Engineer: The target is a DUF2690 domain-containing protein from an unclassified Streptomyces.

Its sequence is: MPAPGRRPHARPYAPLLASLTLLATLGALSVPSAGAAEAQSCRAETCNGLDPLTTHCDIAARTVKFAPLPGGGRLELRWSNMCQANWARVSGVYPGTPIMVENTVNDWQGATAGSSTYSHTPMVDGTHSSRAGADFGRDGVYWTLWA

The starting minibinder is: KKITIIIISDGDISRSELYRIFNFLKKVFKKNKGDDVEIILEGNFSKEIKEEFVKFFKKMAKKYKLKFERKGNRIILYK

Folding the sequences together gives this model.
Amino acid sequence: MPAPGRRPHARPYAPLLASLTLLATLGALSVPSAGAAEAQSCRAETCNGLDPLTTHCDIAARTVKFAPLPGGGRLELRWSNMCQANWARVSGVYPGTPIMVENTVNDWQGATAGSSTYSHTPMVDGTHSSRAGADFGRDGVYWTLWA
Amino acid sequence: KKITIIIISDGDISRSELYRIFNFLKKVFKKNKGDDVEIILEGNFSKEIKEEFVKFFKKMAKKYKLKFERKGNRIILYK
């Protein structure tokens, strides 16, 4: 994953610092709850089309479905409990490989794979079943199971 | 509903890669007929490749009766 402005080390620090602040100060209990809600950039349908990294929805996200891809690549359906959102992530594919995420209410987002190890789509509302996909043209479209 | 498609390249796109992306995008527009679409071109695309994308999306806008707008590396199709 890219580390824009040193974010990989910030992901564990930001949530941990907020948690430690809540434990360390009694006065912060009335304020940090509102701040924690404001740290979440979107939820469910308001995440449609937003980037999971800049919204911080990727923090503590997990892979709920995956599928192997031709050439040894891996396609993942990512889930954020905090944001109630899903997106596709892929690794080990050629640059330019199209990837997508869709849910059962016709939300859809897409991207092409970059030259990095990981590429991902914008998010869809995760309160509906969704799946991730990768399009290999004549070799077919590969999907995760729905989740 | 709004669809965002991010097309990423560290360098210029070959013609074969370009047509693969166009075939994929045709599937997207067919499946999501009439939705607003924002396309973001991320990377160092040549002027020639950017113009190919503009031509392609102008054709899609006409076919699906969408308005076309371009702001730098963003292409927006909307009703």
């Amino acid at each position: 994953m890219p580390a824009p402005g040193r974010r990989p080390h910030a992901r564990p620090y930001a949530p941990l610092l907020a948690s430690l602040t809540l434990l360390a100060t009694l006065g912060a209990l009335s304020v940090p709850s509102a701040g924690a809600a404001e740290a979440q950039s979107c939820r469910a349908e308001t995440c449609n089309g937003l980037d999971p990294l800049t919204t911080h929805c990727d923090i503590a996200a997990r892979t709920v479905k995956f599928a192997p891809l031709p050439g040894g690549g891996r396609l993942e359906l990512r889930w954020s409990n905090m944001c109630q959102a899903n997106w596709a992530r892929v690794s080990g594919v050629y640059p330019g490989t199209p990837i997508m995420v869709e849910n059962t209410v016709n939300d859809w987002q897409g991207a092409t794979a970059g030259s990095s190890t990981y590429s991902h789509t914008p998010m869809v509302d995760g309160t509906h079943s969704s799946r991730a996909g990768a399009d290999f043209g004549r070799d077919g479209v590969y999907w995760t199971l729905w989740a | 509903k709004k669809i965002t498609i991010i097309i990423i390249s560290d360098g210029d796109i070959s013609r074969s890669e370009l047509y693969r992306i166009f075939n994929f995008l045709k599937k997207v527009f067919k499946k999501n007929k009439g939705d607003d679409v924002e396309i973001i071109l991320e990377g160092n695309f040549s002027k020639e490749i950017k113009e190919e994308f503009v031509k392609f999306f102008k054709k899609m806008a006409k076919k699906y009766k969408l308005k076309f707008e371009r702001k730098g590396n963003r292409i927006i199709l909307y009703k």

Analyst: All structures and effects on binding here come from a computer model's assessment of the interface, and none is measured.

Engineer: The first trial makes I6L, F24M and K31T in the binder. What do the original residues touch, and what happens?

Analyst: I6, on the first strand, pairs its backbone with target G110 and T112 and rests on P122. On the first helix, F24 lies against target P98, M100 and W108, while K31 meets W108 and forms a salt bridge with E102. The modelled interaction gets weaker. No reliable pose emerges, and the replacements' effects cannot be separated.

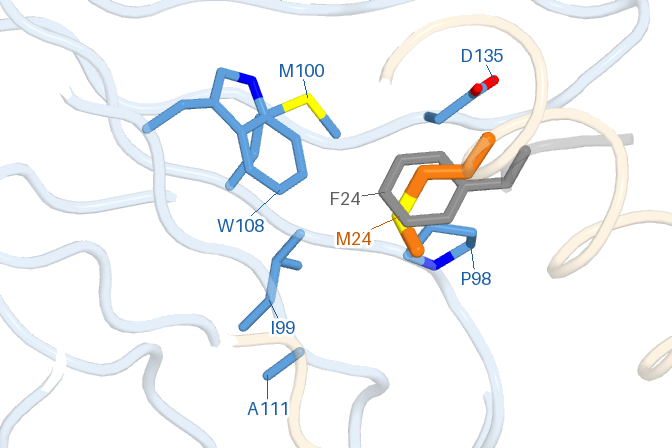
F24M near target P98, M100 and W108, with the old side chain gray, the new one orange and target residues blue. The close-ups each come from a single predicted structure, whose polar contacts are dashed; only those that persist from model to model count as bonds in the text.

Engineer: What about changing only binder F24, which sits on target P98, M100 and W108, with F24Y?

Analyst: That weakens the modelled interaction and leaves the binder's placement uncertain. Tyrosine adds just a hydroxyl, which may be costly to bury against this largely nonpolar patch.

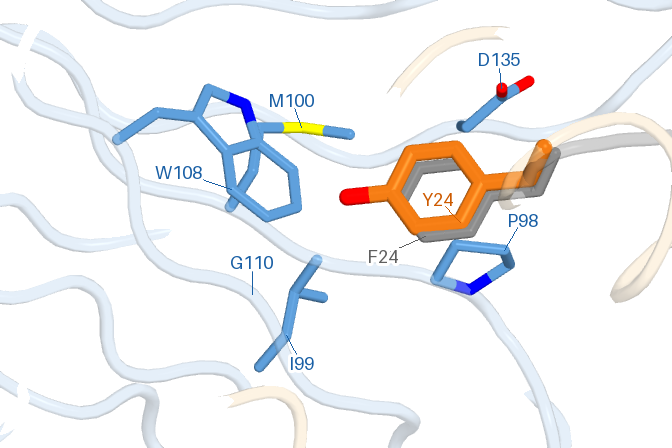
F24Y beside target P98, M100, W108 and D135.

Engineer: And F24L, against that same patch?

Analyst: The modelled interaction is weaker, again without a dependable pose, so the starting design remains the incumbent. Leucine is hydrophobic but smaller and lacks a flat ring. Together with tyrosine, it suggests that both shape and nonpolar character matter here.

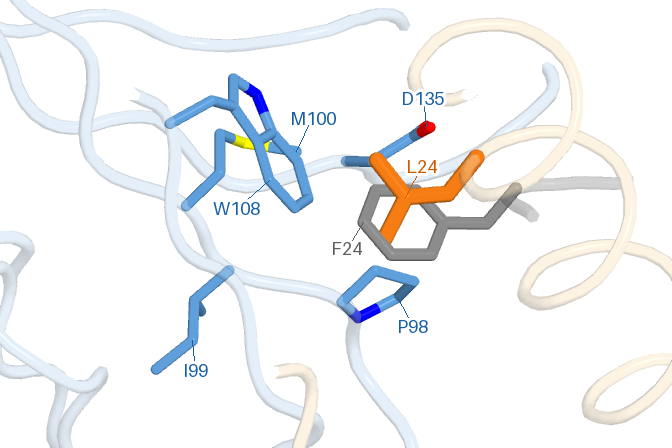
F24L with target P98, M100 and W108.

Engineer: What does I6M do, where the binder pairs with target G110 and T112 and touches P122?

Analyst: It strengthens the modelled interaction and joins the incumbent. M6 keeps those contacts and also reaches target A111, perhaps because methionine is longer and more flexible. Binder I5 gains contact with target G110, while binder K2 loses its backbone hydrogen bond to Q109.

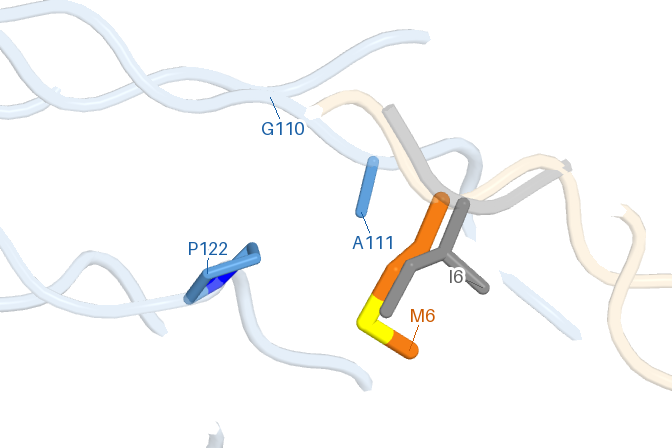
I6M among target G110, A111 and P122.

Engineer: Next is F29L, at a position on the binder's first helix with no steady target contact.

Analyst: The modelled interaction gets weaker. L29 makes no steady contact either, but binder M6 loses target A111, and the hydrogen bonds of binder K1 and I8 rearrange. A smaller side chain may alter the binder's own packing, though the contacts offer no direct explanation.

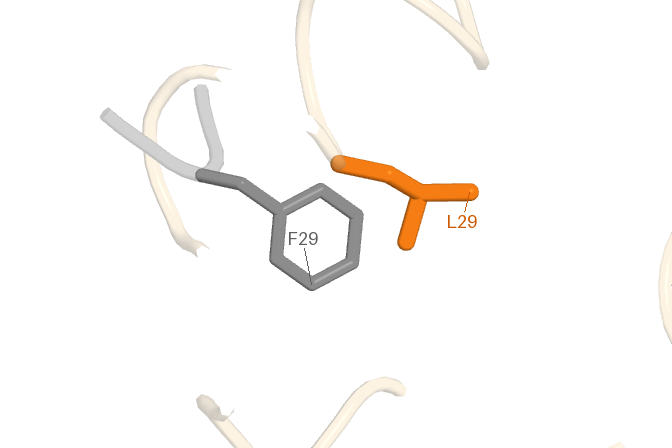
F29L, with no target residue close enough to draw.

Engineer: How about D10A, K27I and K31S together?

Analyst: Binder D10 hydrogen-bonds to target S115, and binder K27 and K31 form salt bridges with target D135 and E102, respectively. The modelled interaction becomes much weaker, with no trustworthy pose. Removing these charged side chains together plausibly costs their polar links, but no single replacement can be blamed.

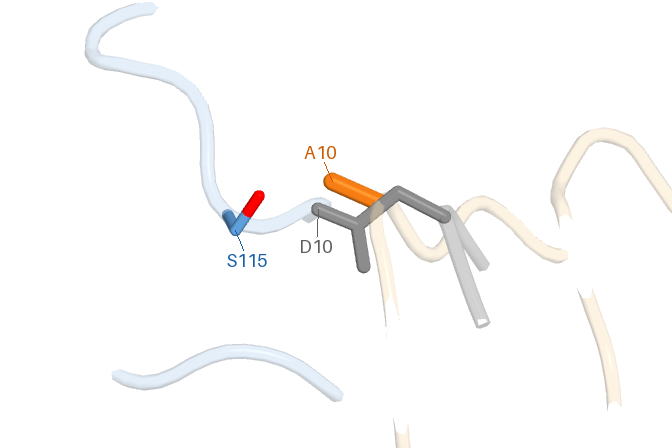
D10A next to target S115.

Engineer: The next trial combines I8P, E17Q and R20T. Binder I8 makes a backbone hydrogen bond to target T112 and rests against G114. Binder E17 grazes target P95, and R20 skims target Y94, P95 and T97.

Analyst: The modelled interaction gets much stronger, and all three join M6 in the incumbent. Q17 settles against target P95, P8 brushes target T112, G114, S115 and S119, and T20 lightly meets target G96 and P98. Binder D10 gains a backbone hydrogen bond to S115, while M6 loses target A111. Proline may restrain the strand, and neutral helix residues may suit the uncharged surface near P95, but neither idea is tested alone.

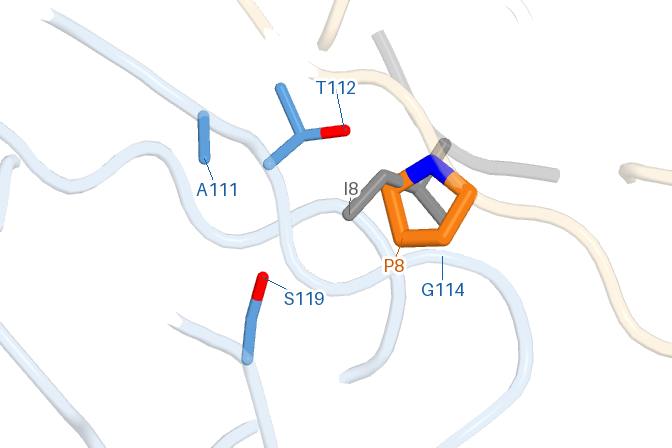
I8P near target A111, T112, G114 and S119.

Engineer: What follows from K2N, Q17E and F24R? Binder K2 only grazes target Q109, Q17 rests on target P95, and F24 covers target P98, M100, W108 and T112.

Analyst: A far weaker modelled interaction, and the binder cannot be placed reliably. A charged arginine on that nonpolar patch is a likely contributor, given the earlier replacements at 24, though the other two may also matter.

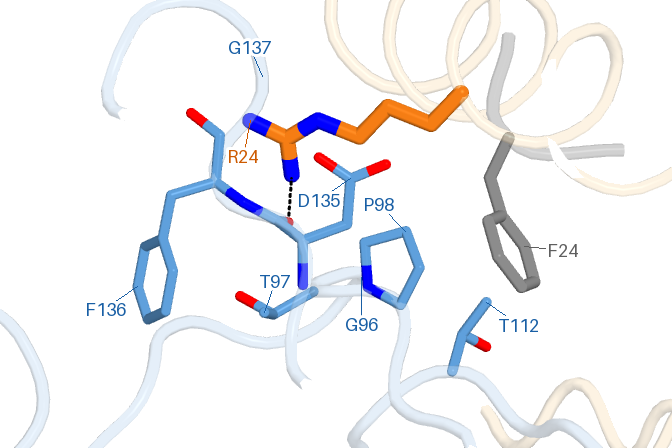
F24R with target P98, T112, D135 and F136.

Engineer: Then P8N, where the binder's proline lightly touches target T112, G114, S115 and S119?

Analyst: The modelled interaction weakens, so proline stays. N8 does form a backbone hydrogen bond with the backbone of target G114, but that may not repay the loss of proline's rigid, nonpolar ring.

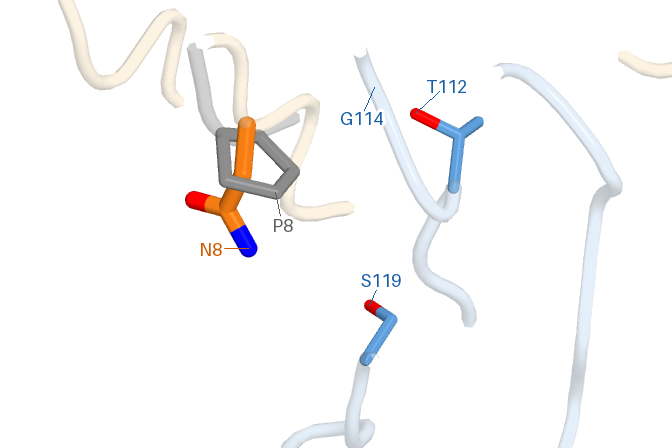
P8N beside target T112, G114 and S119.

Engineer: Consider K1H, Q17R and K31L. Binder K1 hydrogen-bonds to the backbone of target V105 and forms a salt bridge with D107. Q17 lies on target P95, and K31 now has no steady partner.

Analyst: The modelled interaction is much weaker. H1 touches and hydrogen-bonds to target D107, but lacks the salt bridge and the V105 bond. R17 merely brushes target G96, and L31 finds no lasting contact. Losing either the charge pair or the P95 packing could contribute.

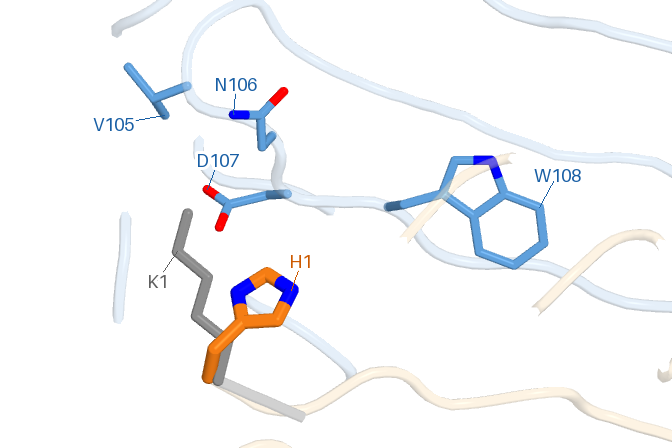
K1H alongside target V105, N106, D107 and W108.

Engineer: M6I restores the binder's original residue. M6 currently pairs with target G110 and T112 and contacts P122. How does that fare?

Analyst: The modelled interaction becomes much stronger, and I6 enters the incumbent. Its contacts match methionine's, and binder D10 loses its backbone bond to target S115, so contacts don't explain the gain. Methionine's earlier advantage may have depended on reaching target A111. With that contact gone, isoleucine's preference for strands could count for more.

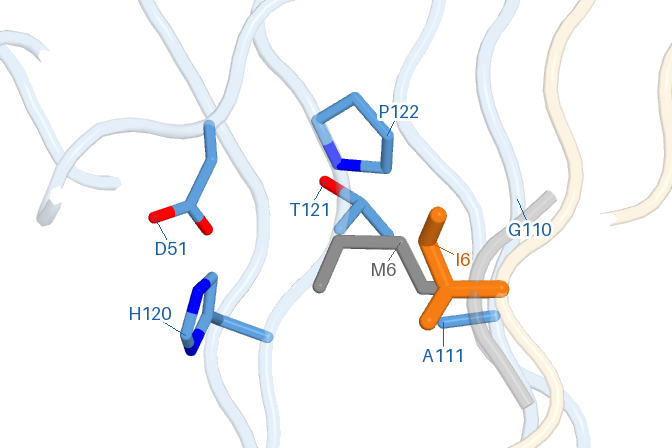
M6I among target G110, A111, H120 and P122.

Engineer: What about K31R, where the binder's lysine has no steady target contact?

Analyst: The modelled interaction is essentially unchanged, and the incumbent keeps lysine. Arginine preserves the charge and likewise finds no regular partner, which probably explains the result.

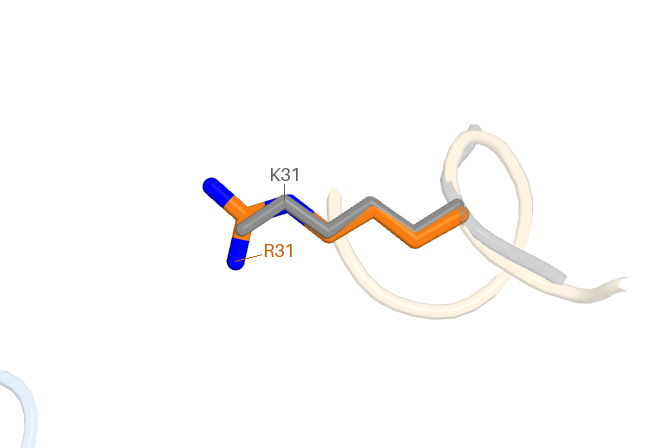
K31R, with no target residue near enough to show.

Engineer: And I5L? Binder I5 lies against target W108 and G110.

Analyst: That makes the modelled interaction much weaker. L5 touches the same residues, but binder T4 loses its backbone pairing with target G110 and Q17 loses its packing on target P95, although K31 regains its salt bridge to target E102. Isoleucine branches at the beta carbon, next to the backbone, which favors strands. Leucine branches farther out and may seat this strand differently.

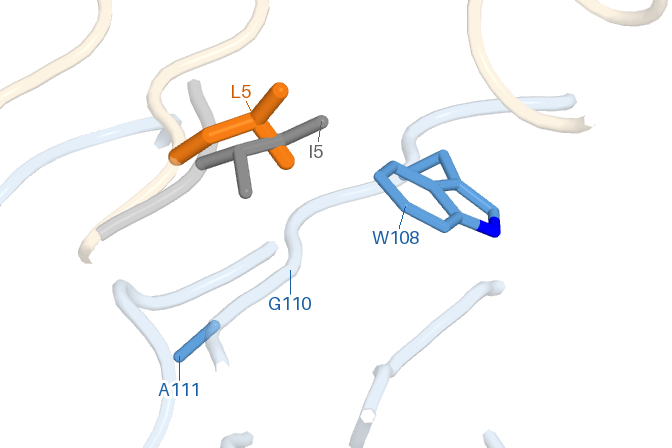
I5L against target W108, G110 and A111.

Engineer: Now take T4D, P8M and Q17W. Binder T4 makes backbone hydrogen bonds with target Q109 and G110 and touches P122. P8 rests on target T112 and G114, and Q17 on target P95.

Analyst: The modelled interaction weakens sharply, and no credible pose remains. Aspartate is a poor strand former, and the two larger side chains may crowd their sites, but their shares are unknown.

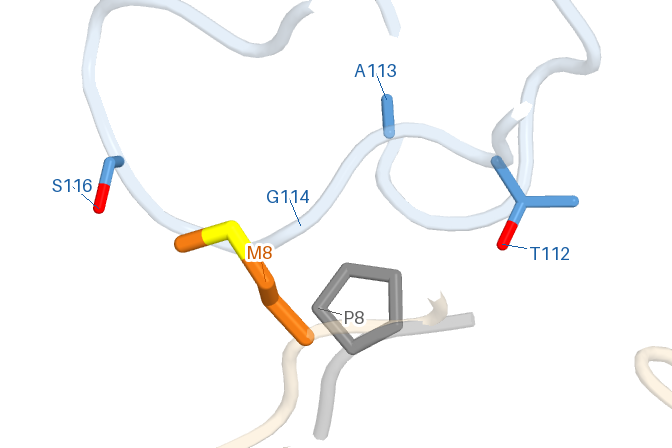
P8M, with the variant laid onto the earlier design's pose, near target T112, A113, G114 and S116.

Engineer: What does K47E do on the binder's second helix, where lysine has no steady target contact?

Analyst: It leaves the modelled interaction about the same and is not kept. E47 also stays out of the interface, so the charge reversal probably has little to act on.

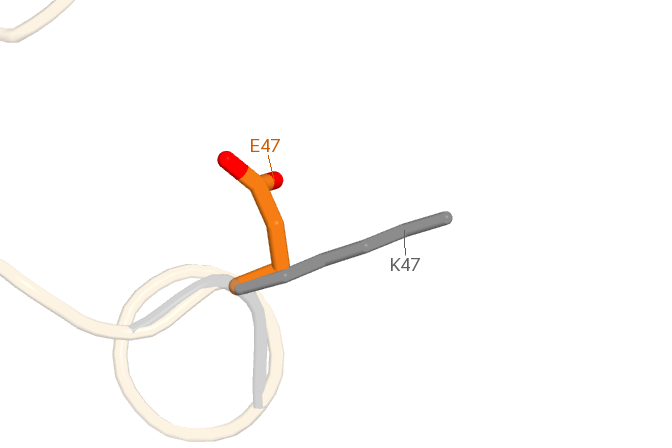
K47E, with the old binder laid onto the new pose and no target residue close enough to draw.

Engineer: And E52D, on that same helix and also without a regular target partner?

Analyst: The modelled interaction holds about level, and the incumbent stands. Aspartate keeps the charge and gains no contact, so length seems unimportant here.

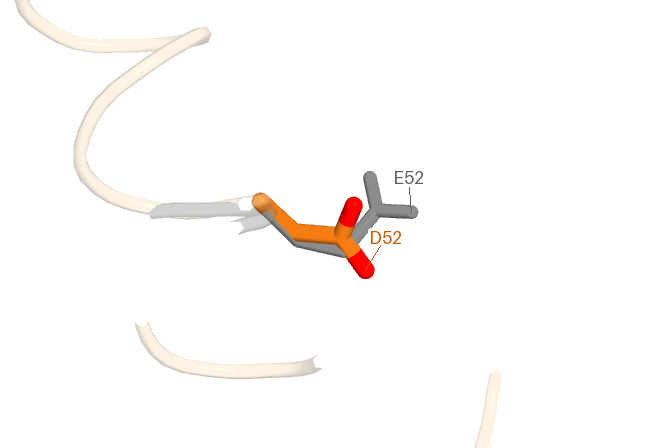
E52D, with no target residue within drawing range.

Engineer: How does P8F fare, where the binder's proline sits against target T112 and G114?

Analyst: The modelled interaction gets far weaker. F8 only skims target A111 through S115, S119 and H120. Binder I21 loses target G96, while F24 gains target D135. The large ring may fit this surface poorly and, like asparagine, it gives up proline's backbone restraint.

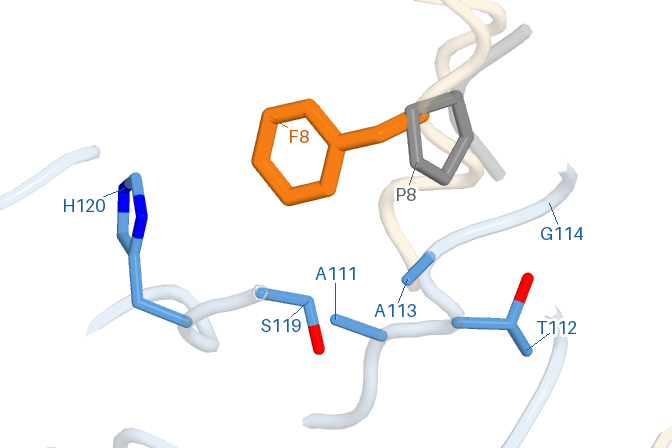
P8F near target T112, G114, S119 and H120.

Engineer: What about T4S? Binder T4 bonds through its backbone to target Q109 and G110 and leans on P122.

Analyst: A much weaker modelled interaction results. S4 keeps those contacts and adds target G49, while binder K2, P8 and K31 gain contacts with target Q109, A113 and E102, respectively. None of that explains the loss. Serine lacks threonine's methyl group and thus its beta branch, so the strand may be less well supported.

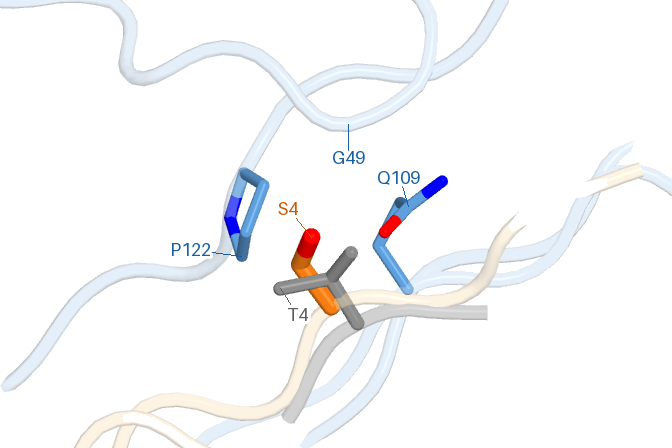
T4S with target G49, Q109 and P122.

Engineer: And I3W, I5H and V28L together? Binder I3 and I5 both press on target W108, I5 also meets target G110, and V28 just grazes W108.

Analyst: The modelled interaction is far weaker. W3 has no steady contact, and H5 leaves W108 to touch target G110 and A111, hydrogen-bonding to the G110 backbone. Binder L28 and K31 now lie against W108, and Q17 trades packing on target P95 for a hydrogen bond to its backbone. These contacts probably cannot replace the isoleucines' hydrophobic cover of W108.

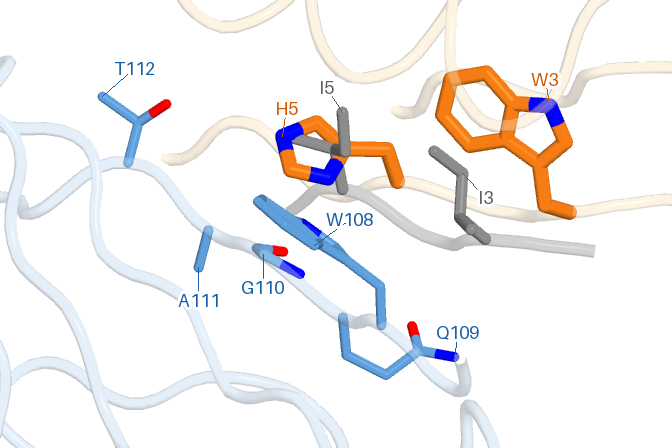
I5H and I3W beside target W108, Q109, G110 and A111.

Engineer: Which design is best overall?

Analyst: The incumbent carrying I8P, E17Q and R20T, with position 6 back to isoleucine. Its modelled interaction is much stronger than the starting design's, and its interface is predicted with confidence.

Its sequence is: KKITIIIPSDGDISRSQLYTIFNFLKKVFKKNKGDDVEIILEGNFSKEIKEEFVKFFKKMAKKYKLKFERKGNRIILYK

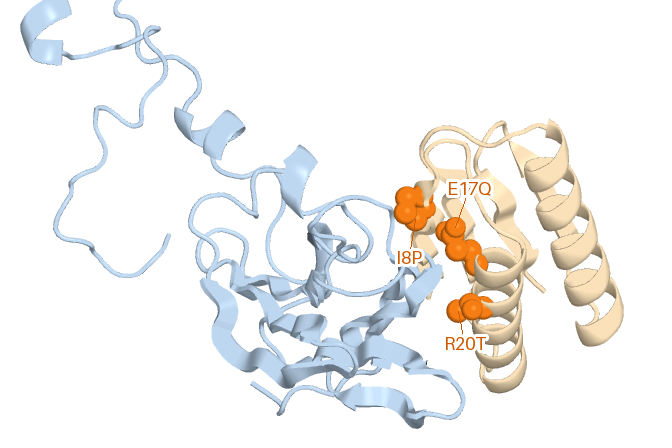
The final complex, with the target pale blue, the binder pale orange and side chains that differ from the start as orange spheres.

Engineer: What does this target want from a binder?

Analyst: The predictions favor a beta-branched binder strand, with T4 and I6 pairing along target G110 and T112 and touching P122, and I3 and I5 covering target W108. Compact, rigid proline is preferred at binder position 8, beside target T112 and G114.

On the helix, they favor the nonpolar ring of F24 against target P98, M100 and W108. The best design also has I21 on target G96 and T112, neutral Q17 on target P95, and positive K1 and K27 opposite target D107 and D135, though none of these is tested alone.

They disfavor losing the beta branch at binder positions 4 or 5, asparagine or phenylalanine at 8, tyrosine or leucine at 24, and leucine at 29, even though that position lies outside the interface. Extra contacts alone do not ensure stronger predicted binding, and position 6 shows that a preference can reverse once other residues change.